Client: The target is a bacterial HTH IS408-type domain-containing protein: MAKKKKRTAMRKIREILRLHFDSKSSNRQIADALQMSKTNVYNSLSRFKESELTWPIPEDMPDTELQEGI

The starting antibody Fv, numbered sequentially along its heavy (H:) and light (L:) chains, is: VH: QVQLVQSGAEVKKPGASVKVSCKASGYTFTRYVISWVRQAPGQGLEWMGWINPYYGTTSYNQKLQGRVTMTTDTSTSTAYMELRSLRSDDTAVYYCARVRGASPNTLLYWGQGTLVTVSS VL: DIVMTQSPDSLAVSLGERATINCKSSQSLLLSINGINGLTWYQQKPGQPPKLLIYWASRRASGVPDRFSGSGSGTDFTLTISSLQAEDVAVYYCQSYRNLRSTFGQGTKLEIK

Modelled complex:
Amino acid sequence: MAKKKKRTAMRKIREILRLHFDSKSSNRQIADALQMSKTNVYNSLSRFKESELTWPIPEDMPDTELQEGI
Amino acid sequence: QVQLVQSGAEVKKPGASVKVSCKASGYTFTRYVISWVRQAPGQGLEWMGWINPYYGTTSYNQKLQGRVTMTTDTSTSTAYMELRSLRSDDTAVYYCARVRGASPNTLLYWGQGTLVTVSS
Amino acid sequence: DIVMTQSPDSLAVSLGERATINCKSSQSLLLSINGINGLTWYQQKPGQPPKLLIYWASRRASGVPDRFSGSGSGTDFTLTISSLQAEDVAVYYCQSYRNLRSTFGQGTKLEIK
């Protein structure tokens, strides 16, 4: 249950970041758009901030590398 | 192919300023951070700062804060580093470098270097 | 700012032998949230810009021979060349990345014994 929800949030990580940084969407708007809890959106954005990675993410960066770095 | 071509060597007097350019090609300029690193003759590497061309945001070495300004011109895919109030110990080769991915200091592609000599 | 100290300052190693270079940071480079260390290794030969070897403490950059490996976490890091080749004569630098800023170590000169 928890492991599956965590993997789902990571699969959506690029879209969470895009909606946050490019569309300037609120956590509620992102959660509604992606069918996620607001808590999961907040946690994903917090993990990105703490990773010290930068947005935008290169188009050719694999999702597996991004998920490892967050 | 990713390429970073820097402006030519410069000779400056103490108190002057220098602005080094770094023209990027072969990739989407706004998608990657550019870092600037210098190396005095016979010395090690010194990180100067980085700039995110997408937002224009920067992070600078504290020792250089107040003397360094990094900018970009996205229309020409060019990064600039300006160092003011030059001193003789600013004599160095100045490099621009592009990051590998989304971490600002995994520097994969490097310019050829620009020698700046500061002498009275 | 973080202080990065490399050891030794120089070393001489025979061809085919193992070379070990250490790097110590004054603060942890471990990002607790993802387990990644903001530690990078570079090789620099005379008259050339640095070449990226290792990122995130242990990941080899594309095209870097597998005789180069990185290890360590937190404050203590190691670059290992498992079988030294003549082309590996260079100065090696570690670089920290934490709190959006960076510091290089002082460099380690590697020579053939």

Consultant: All the structures and outcomes here are computed predictions of the interface, not measurements.

Client: What does L:Tyr97 to Met do in CDR-L3?

Consultant: The starting design has no reliable pose, so the tyrosine has no contacts to describe. Predicted affinity is higher with methionine, and this variant becomes the parent. L:Met97 packs against Glu52 in a target loop, where its flexible side chain may fit more easily than a rigid ring.

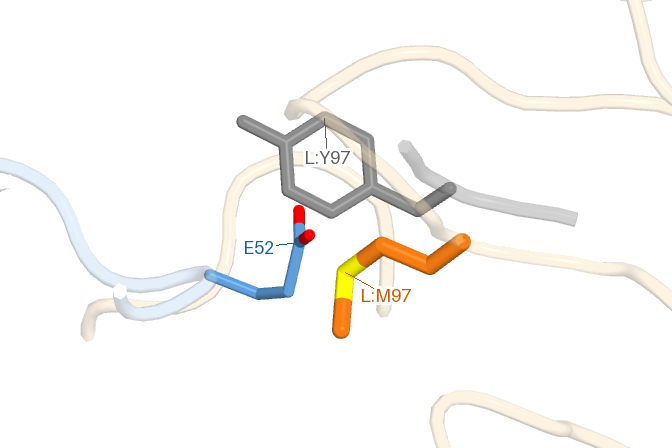
L:Tyr97 to Met beside target Glu52, with the old side chain gray, the new one orange and target residues blue. In every panel, a dashed line is a polar contact in that particular model; some don't hold up in repeat predictions, and the text doesn't count them.

Client: What about H:Tyr54 to Ile together with L:Arg59 to Pro?

Consultant: In CDR-H2, H:Tyr54 hydrogen-bonds to target Asp22 and packs on Trp55 and Pro56. In CDR-L2, L:Arg59 forms a salt bridge with target Glu68. The pair comes out behind in the prediction, with no dependable pose. Losing the salt bridge or constraining the backbone with proline could matter, but neither substitution can be singled out.

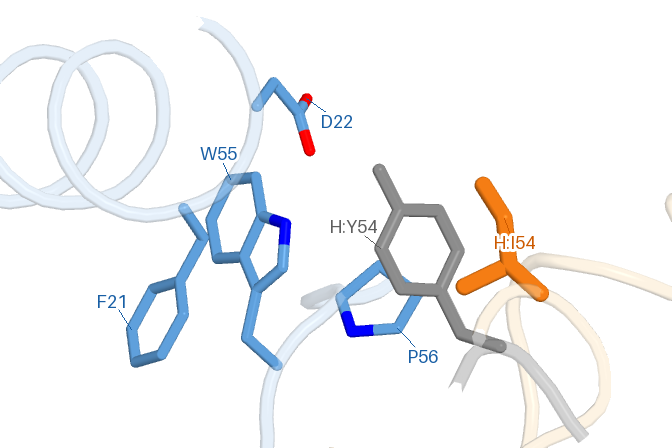
H:Tyr54 to Ile, with target Phe21, Asp22, Trp55 and Pro56.

Client: And L:Tyr55 to Asp?

Consultant: This framework tyrosine only grazes target Glu65. The variant is a poorer predicted binder and finds no settled pose. Aspartate may be repelled by the glutamate, or the ring may be needed to support nearby binder loops.

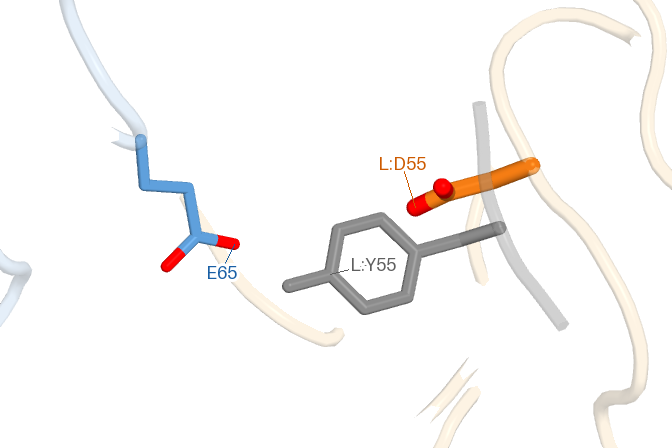
L:Tyr55 to Asp near target Glu65.

Client: Suppose H:Tyr54 to His is paired with L:Asn99 to Thr.

Consultant: H:Tyr54 contacts target Asp22, Trp55 and Pro56, while L:Asn99 in CDR-L3 hydrogen-bonds through its backbone to target Glu52. Predicted affinity is lower, and the pose is uncertain. Threonine keeps the backbone atoms, although its branching could alter the loop's shape. This pair alone cannot show which substitution is responsible.

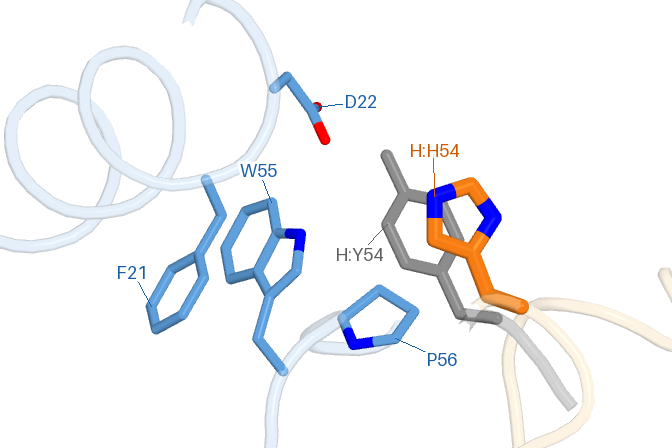
H:Tyr54 to His, overlaid on the parent's pose, with target Phe21, Asp22, Trp55 and Pro56.

Client: How does L:Arg98 to Val fare?

Consultant: This CDR-L3 arginine just brushes target Glu52. The variant comes out about level in the prediction, so the parent stays. Valine brushes the same residue, and L:Asn34 loses its packing on target Ile70. The arginine's charge seems to contribute little, despite the acid nearby.

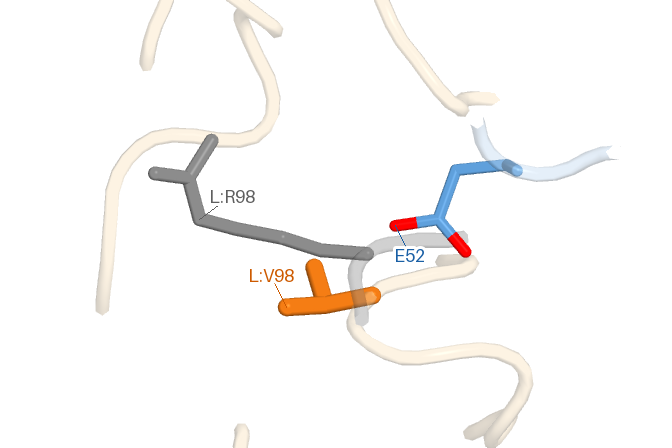
L:Arg98 to Val beside target Glu52.

Client: What happens with L:Asn34 to Tyr in CDR-L1?

Consultant: The asparagine hydrogen-bonds to the backbone of target Gly69 and packs on Gly69 and Ile70, at the end of the chain. Tyrosine makes a poorer predicted binder, without a trustworthy pose. A large ring probably cannot reproduce the short amide's close approach to that backbone.

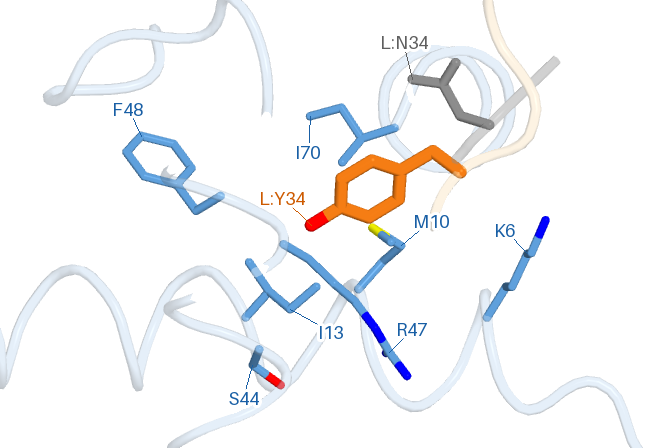
L:Asn34 to Tyr, with target residues including Arg47, Phe48 and Ile70.

Client: And L:Tyr55 to Thr?

Consultant: Again, the tyrosine has only a glancing contact with target Glu65. Predicted affinity is much lower, and no clear pose emerges. Threonine is neutral, so charge repulsion cannot explain both replacements. The direct contact hardly explains them either; I infer that the ring helps hold the binding surface in shape.

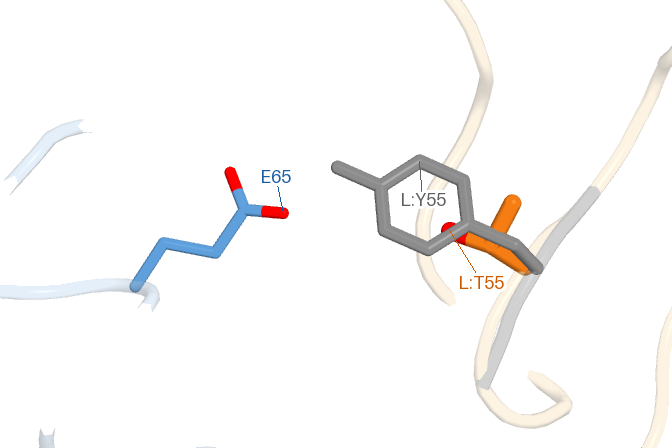
L:Tyr55 to Thr, overlaid on the parent's pose, near target Glu65.

Client: What does L:Asn99 to Gly do?

Consultant: The asparagine bonds to target Glu52 through its backbone. Predicted affinity is essentially unchanged, and the parent stays. Glycine makes the same hydrogen bond, which suggests that the backbone's position matters more here than the amide side chain.

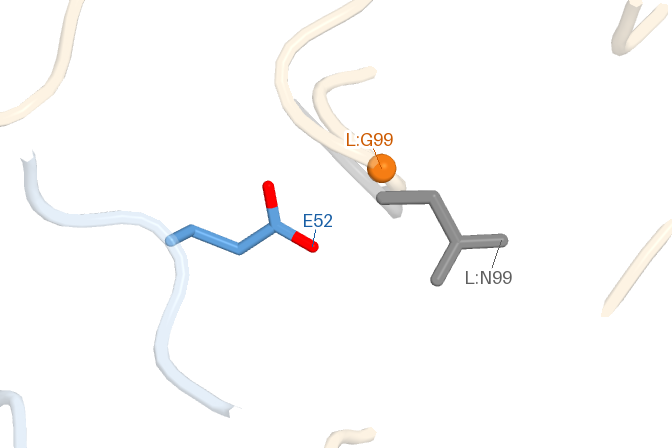
L:Asn99 to Gly beside target Glu52.

Client: What about H:Tyr54 to His by itself?

Consultant: The tyrosine bonds to target Asp22 and rests on Trp55 and Pro56. Histidine is a comparable predicted binder and is not carried forward. It keeps only the Pro56 contact, while H:Arg31 loses its packing on target Pro56 and L:Asn34 on target Ile70. The Asp22 bond therefore looks dispensable. The earlier setback with histidine probably comes from L:Thr99 or from the combination.

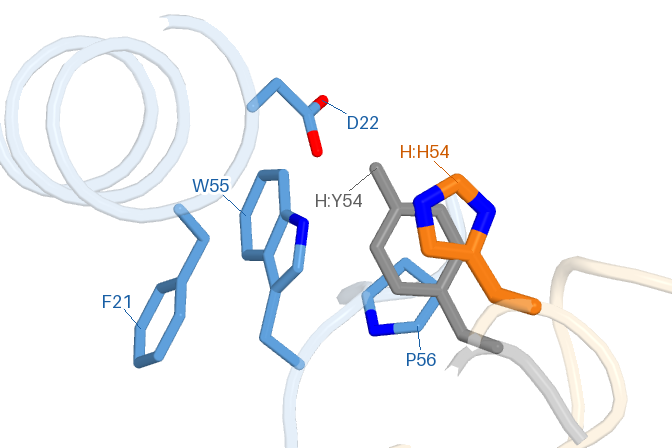
H:Tyr54 to His, with target Phe21, Asp22, Trp55 and Pro56.

Client: How about H:Tyr32 to Asp in CDR-H1?

Consultant: That tyrosine packs on target Pro58 and hydrogen-bonds to Asp60. The prediction puts the variant roughly even with the parent, which stays. Aspartate still packs on Pro58 but lacks the bond. Elsewhere, L:Ile33 gains packing on target Ser51, and H:Ala102 loses it on target Met61. These small shifts may offset one another.

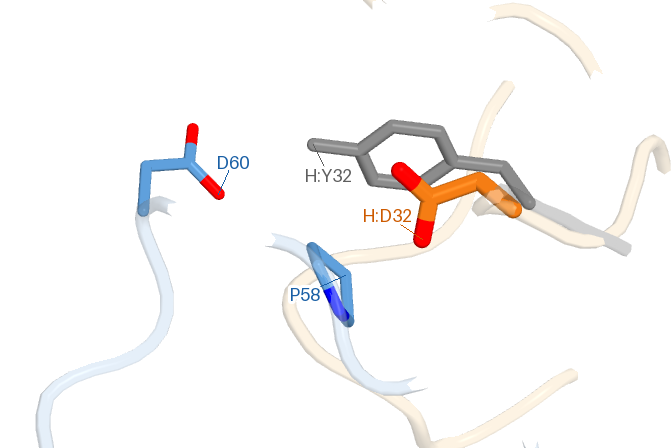
H:Tyr32 to Asp, with target Pro58 and Asp60.

Client: And L:Asn34 to Ile?

Consultant: The asparagine bonds to the backbone of target Gly69 and lies against Gly69 and Ile70. Isoleucine comes out behind in the prediction, with no reliable pose. It is much smaller than tyrosine but cannot hydrogen-bond through its side chain, so the likely need is for a group both compact and polar.

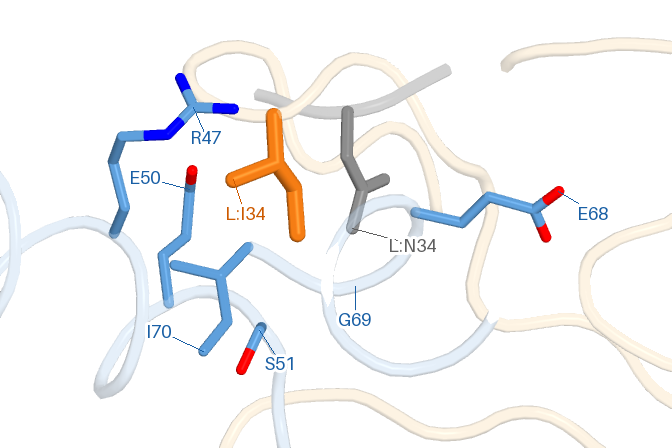
L:Asn34 to Ile, with target residues including Glu68, Gly69 and Ile70.

Client: What if H:Tyr54 to Leu comes with H:Ala102 to Gly?

Consultant: H:Tyr54 contacts target Asp22, Trp55 and Pro56. In CDR-H3, H:Ala102 packs on target Leu53 and Met61 and makes two backbone hydrogen bonds to Thr54. Predicted affinity stays about the same, so neither substitution is kept. Leucine packs on Pro56, and glycine retains both bonds but loses the packing. L:Tyr55 gains a hydrogen bond to target Glu65, while the H:Tyr32 bond to target Asp60 and the L:Asn34 packing on target Ile70 disappear. The preserved backbone bonds may be why the pair is tolerated.

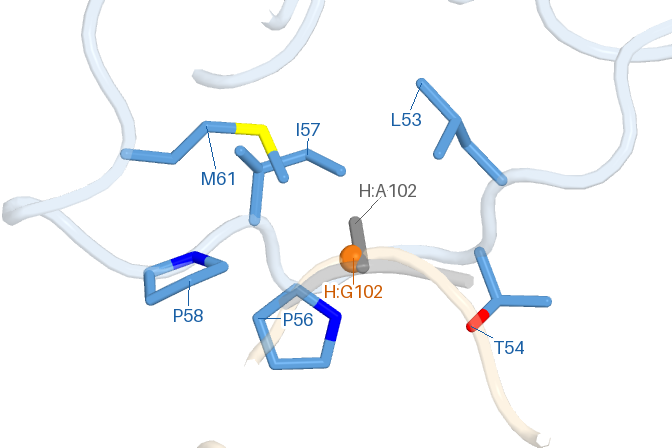
H:Ala102 to Gly, with target residues including Leu53, Thr54 and Met61.

Client: What about H:Arg31 to Ser with L:Ile33 to Arg?

Consultant: In CDR-H1, H:Arg31 packs on target Pro56 and forms a salt bridge with Glu59. In CDR-L1, L:Ile33 packs on Arg47 and Glu50 in a target helix, and its backbone bonds to Arg47. This variant is a better predicted binder and becomes the parent. H:Ser31 only skims target Pro56 and Pro58. L:Arg33 keeps the packing and adds a salt bridge to Glu50, though it lacks the backbone bond and sits near the like charge of Arg47. The new bridge may help, but the two substitutions share the credit.

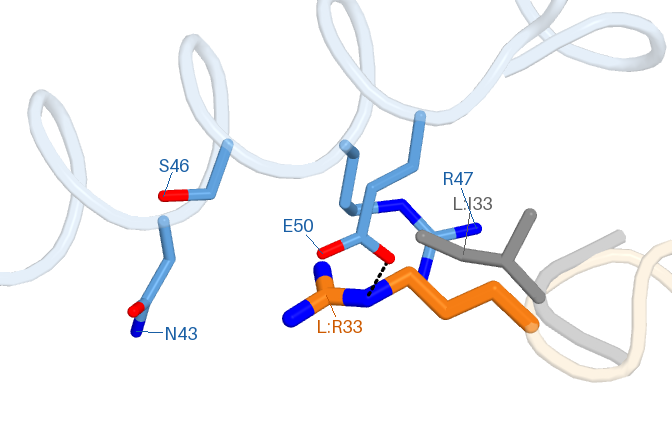
L:Ile33 to Arg, with target Asn43, Ser46, Arg47 and Glu50.

Client: How does H:Asn52 to Ile fare with L:Trp56 to Lys?

Consultant: H:Asn52 in CDR-H2 bonds to the backbone of target Trp55, and L:Trp56 in CDR-L2 covers target Glu65, Glu68 and Gly69. The pair ends up about level in the prediction and is not kept. Isoleucine packs on target Thr54, and lysine forms a salt bridge with Glu68. H:Tyr55 gains hydrogen bonds to target Asp22 and Trp55, and H:Ser103 gains one to the backbone of target Glu52, while L:Arg33 stops packing on target Glu50. The new contacts plausibly balance the lost ones.

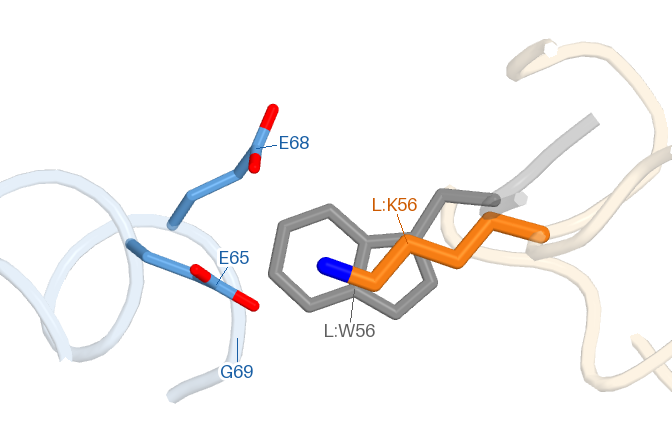
L:Trp56 to Lys, with target Glu65, Glu68 and Gly69.

Client: And L:Asn34 to Leu?

Consultant: In this parent, the asparagine bonds to the backbone of target Gly69 and packs on Ile70. Leucine falls far behind in the prediction, and the pose is unresolved. It is close to asparagine in size and shape, so the missing polar amide is the likeliest cause, consistent with the tyrosine and isoleucine variants.

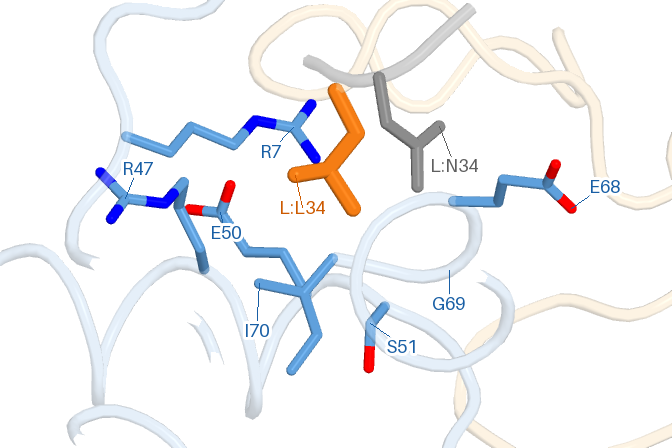
L:Asn34 to Leu, with target residues including Glu68, Gly69 and Ile70.

Client: What does H:Tyr32 to Trp do?

Consultant: The tyrosine lies on target Pro58 and bonds to Asp60. Predicted affinity is lower with tryptophan. It packs on both residues without the bond, while L:Leu31 loses packing on target Glu52 and L:Arg33 on target Glu50. Aspartate also lacks that bond and is tolerated in the earlier parent, so I suspect the larger ring nudges the target away from CDR-L1.

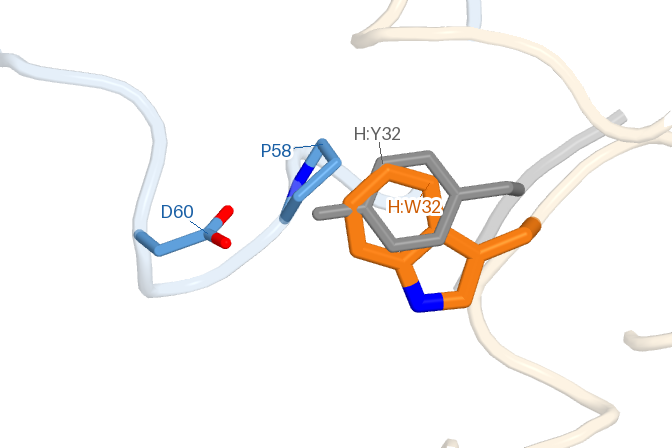
H:Tyr32 to Trp, with target Pro58 and Asp60.

Client: What about H:Tyr55 to Asn in CDR-H2?

Consultant: This tyrosine packs on target Trp55. The variant is a much better predicted binder and becomes the parent. Asparagine itself makes no persistent target contact. H:Tyr54 gains packing on target Trp55 and L:Asn34 on target Glu68, while L:Arg33 loses packing on target Glu50 but keeps its salt bridge. Removing the ring may let the neighboring tyrosine settle in, although these contacts do not fully explain so large a gain.

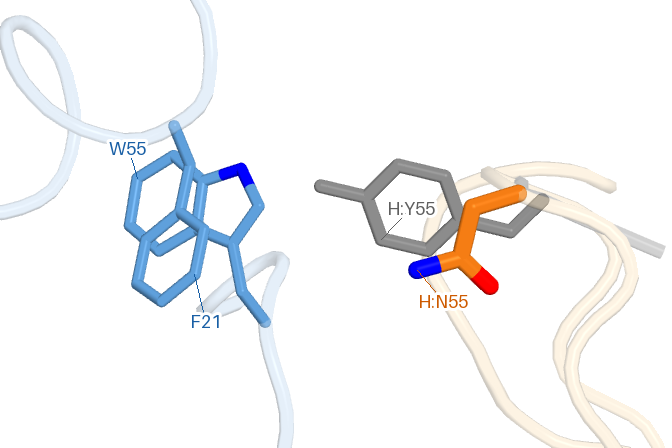
H:Tyr55 to Asn, with target Phe21 and Trp55.

Client: Which design is best overall?

Consultant: That last variant, carrying L:Tyr97 to Met, H:Arg31 to Ser, L:Ile33 to Arg and H:Tyr55 to Asn. Its predicted affinity is far higher than the starting design's, though confidence in the modelled interface is only moderate. Its sequence is: VH: QVQLVQSGAEVKKPGASVKVSCKASGYTFTSYVISWVRQAPGQGLEWMGWINPYNGTTSYNQKLQGRVTMTTDTSTSTAYMELRSLRSDDTAVYYCARVRGASPNTLLYWGQGTLVTVSS VL: DIVMTQSPDSLAVSLGERATINCKSSQSLLLSRNGINGLTWYQQKPGQPPKLLIYWASRRASGVPDRFSGSGSGTDFTLTISSLQAEDVAVYYCQSMRNLRSTFGQGTKLEIK

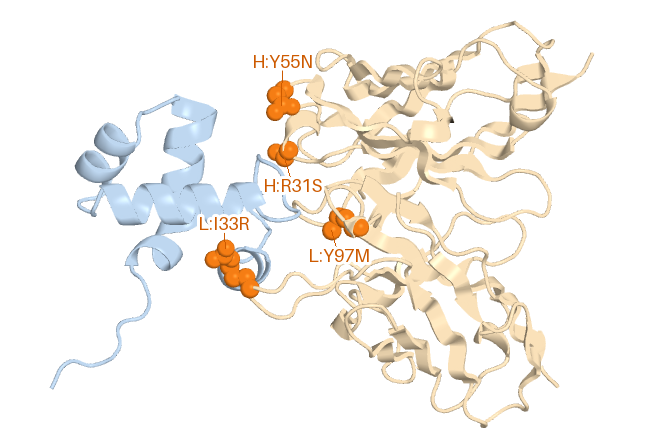
The final complex, with the target pale blue, the binder pale orange and side chains that differ from the start as orange spheres.

Client: So what does this target want from a binder?

Consultant: The predictions favor hydrogen bonds and modest packing along the target loop from Glu52 to Asp60. The backbone of H:Ala102 bonds to target Thr54, and those of L:Asn99 and L:Leu100 to target Glu52, with glycine tolerated at H:102 and L:99. H:Asn52 bonds to the backbone of target Trp55, H:Tyr54 covers target Trp55 and Pro56, and H:Tyr32 rests on target Pro58, though smaller residues can stand in for either tyrosine.

The target's helical glutamates pair with positive side chains: Glu50 with L:Arg33, Glu65 with H:Arg100 and Glu68 with L:Arg59, with L:Trp56 packing alongside the latter two.

The clearest predicted preferences are for a small polar amide at L:34, which finally bonds to the backbone of target Glu68, and for tyrosine at L:55, asparagine over tyrosine at H:55 and methionine over tyrosine at L:97. They argue against hydrophobic or aromatic replacements at L:34, small polar residues at L:55 and tryptophan at H:32.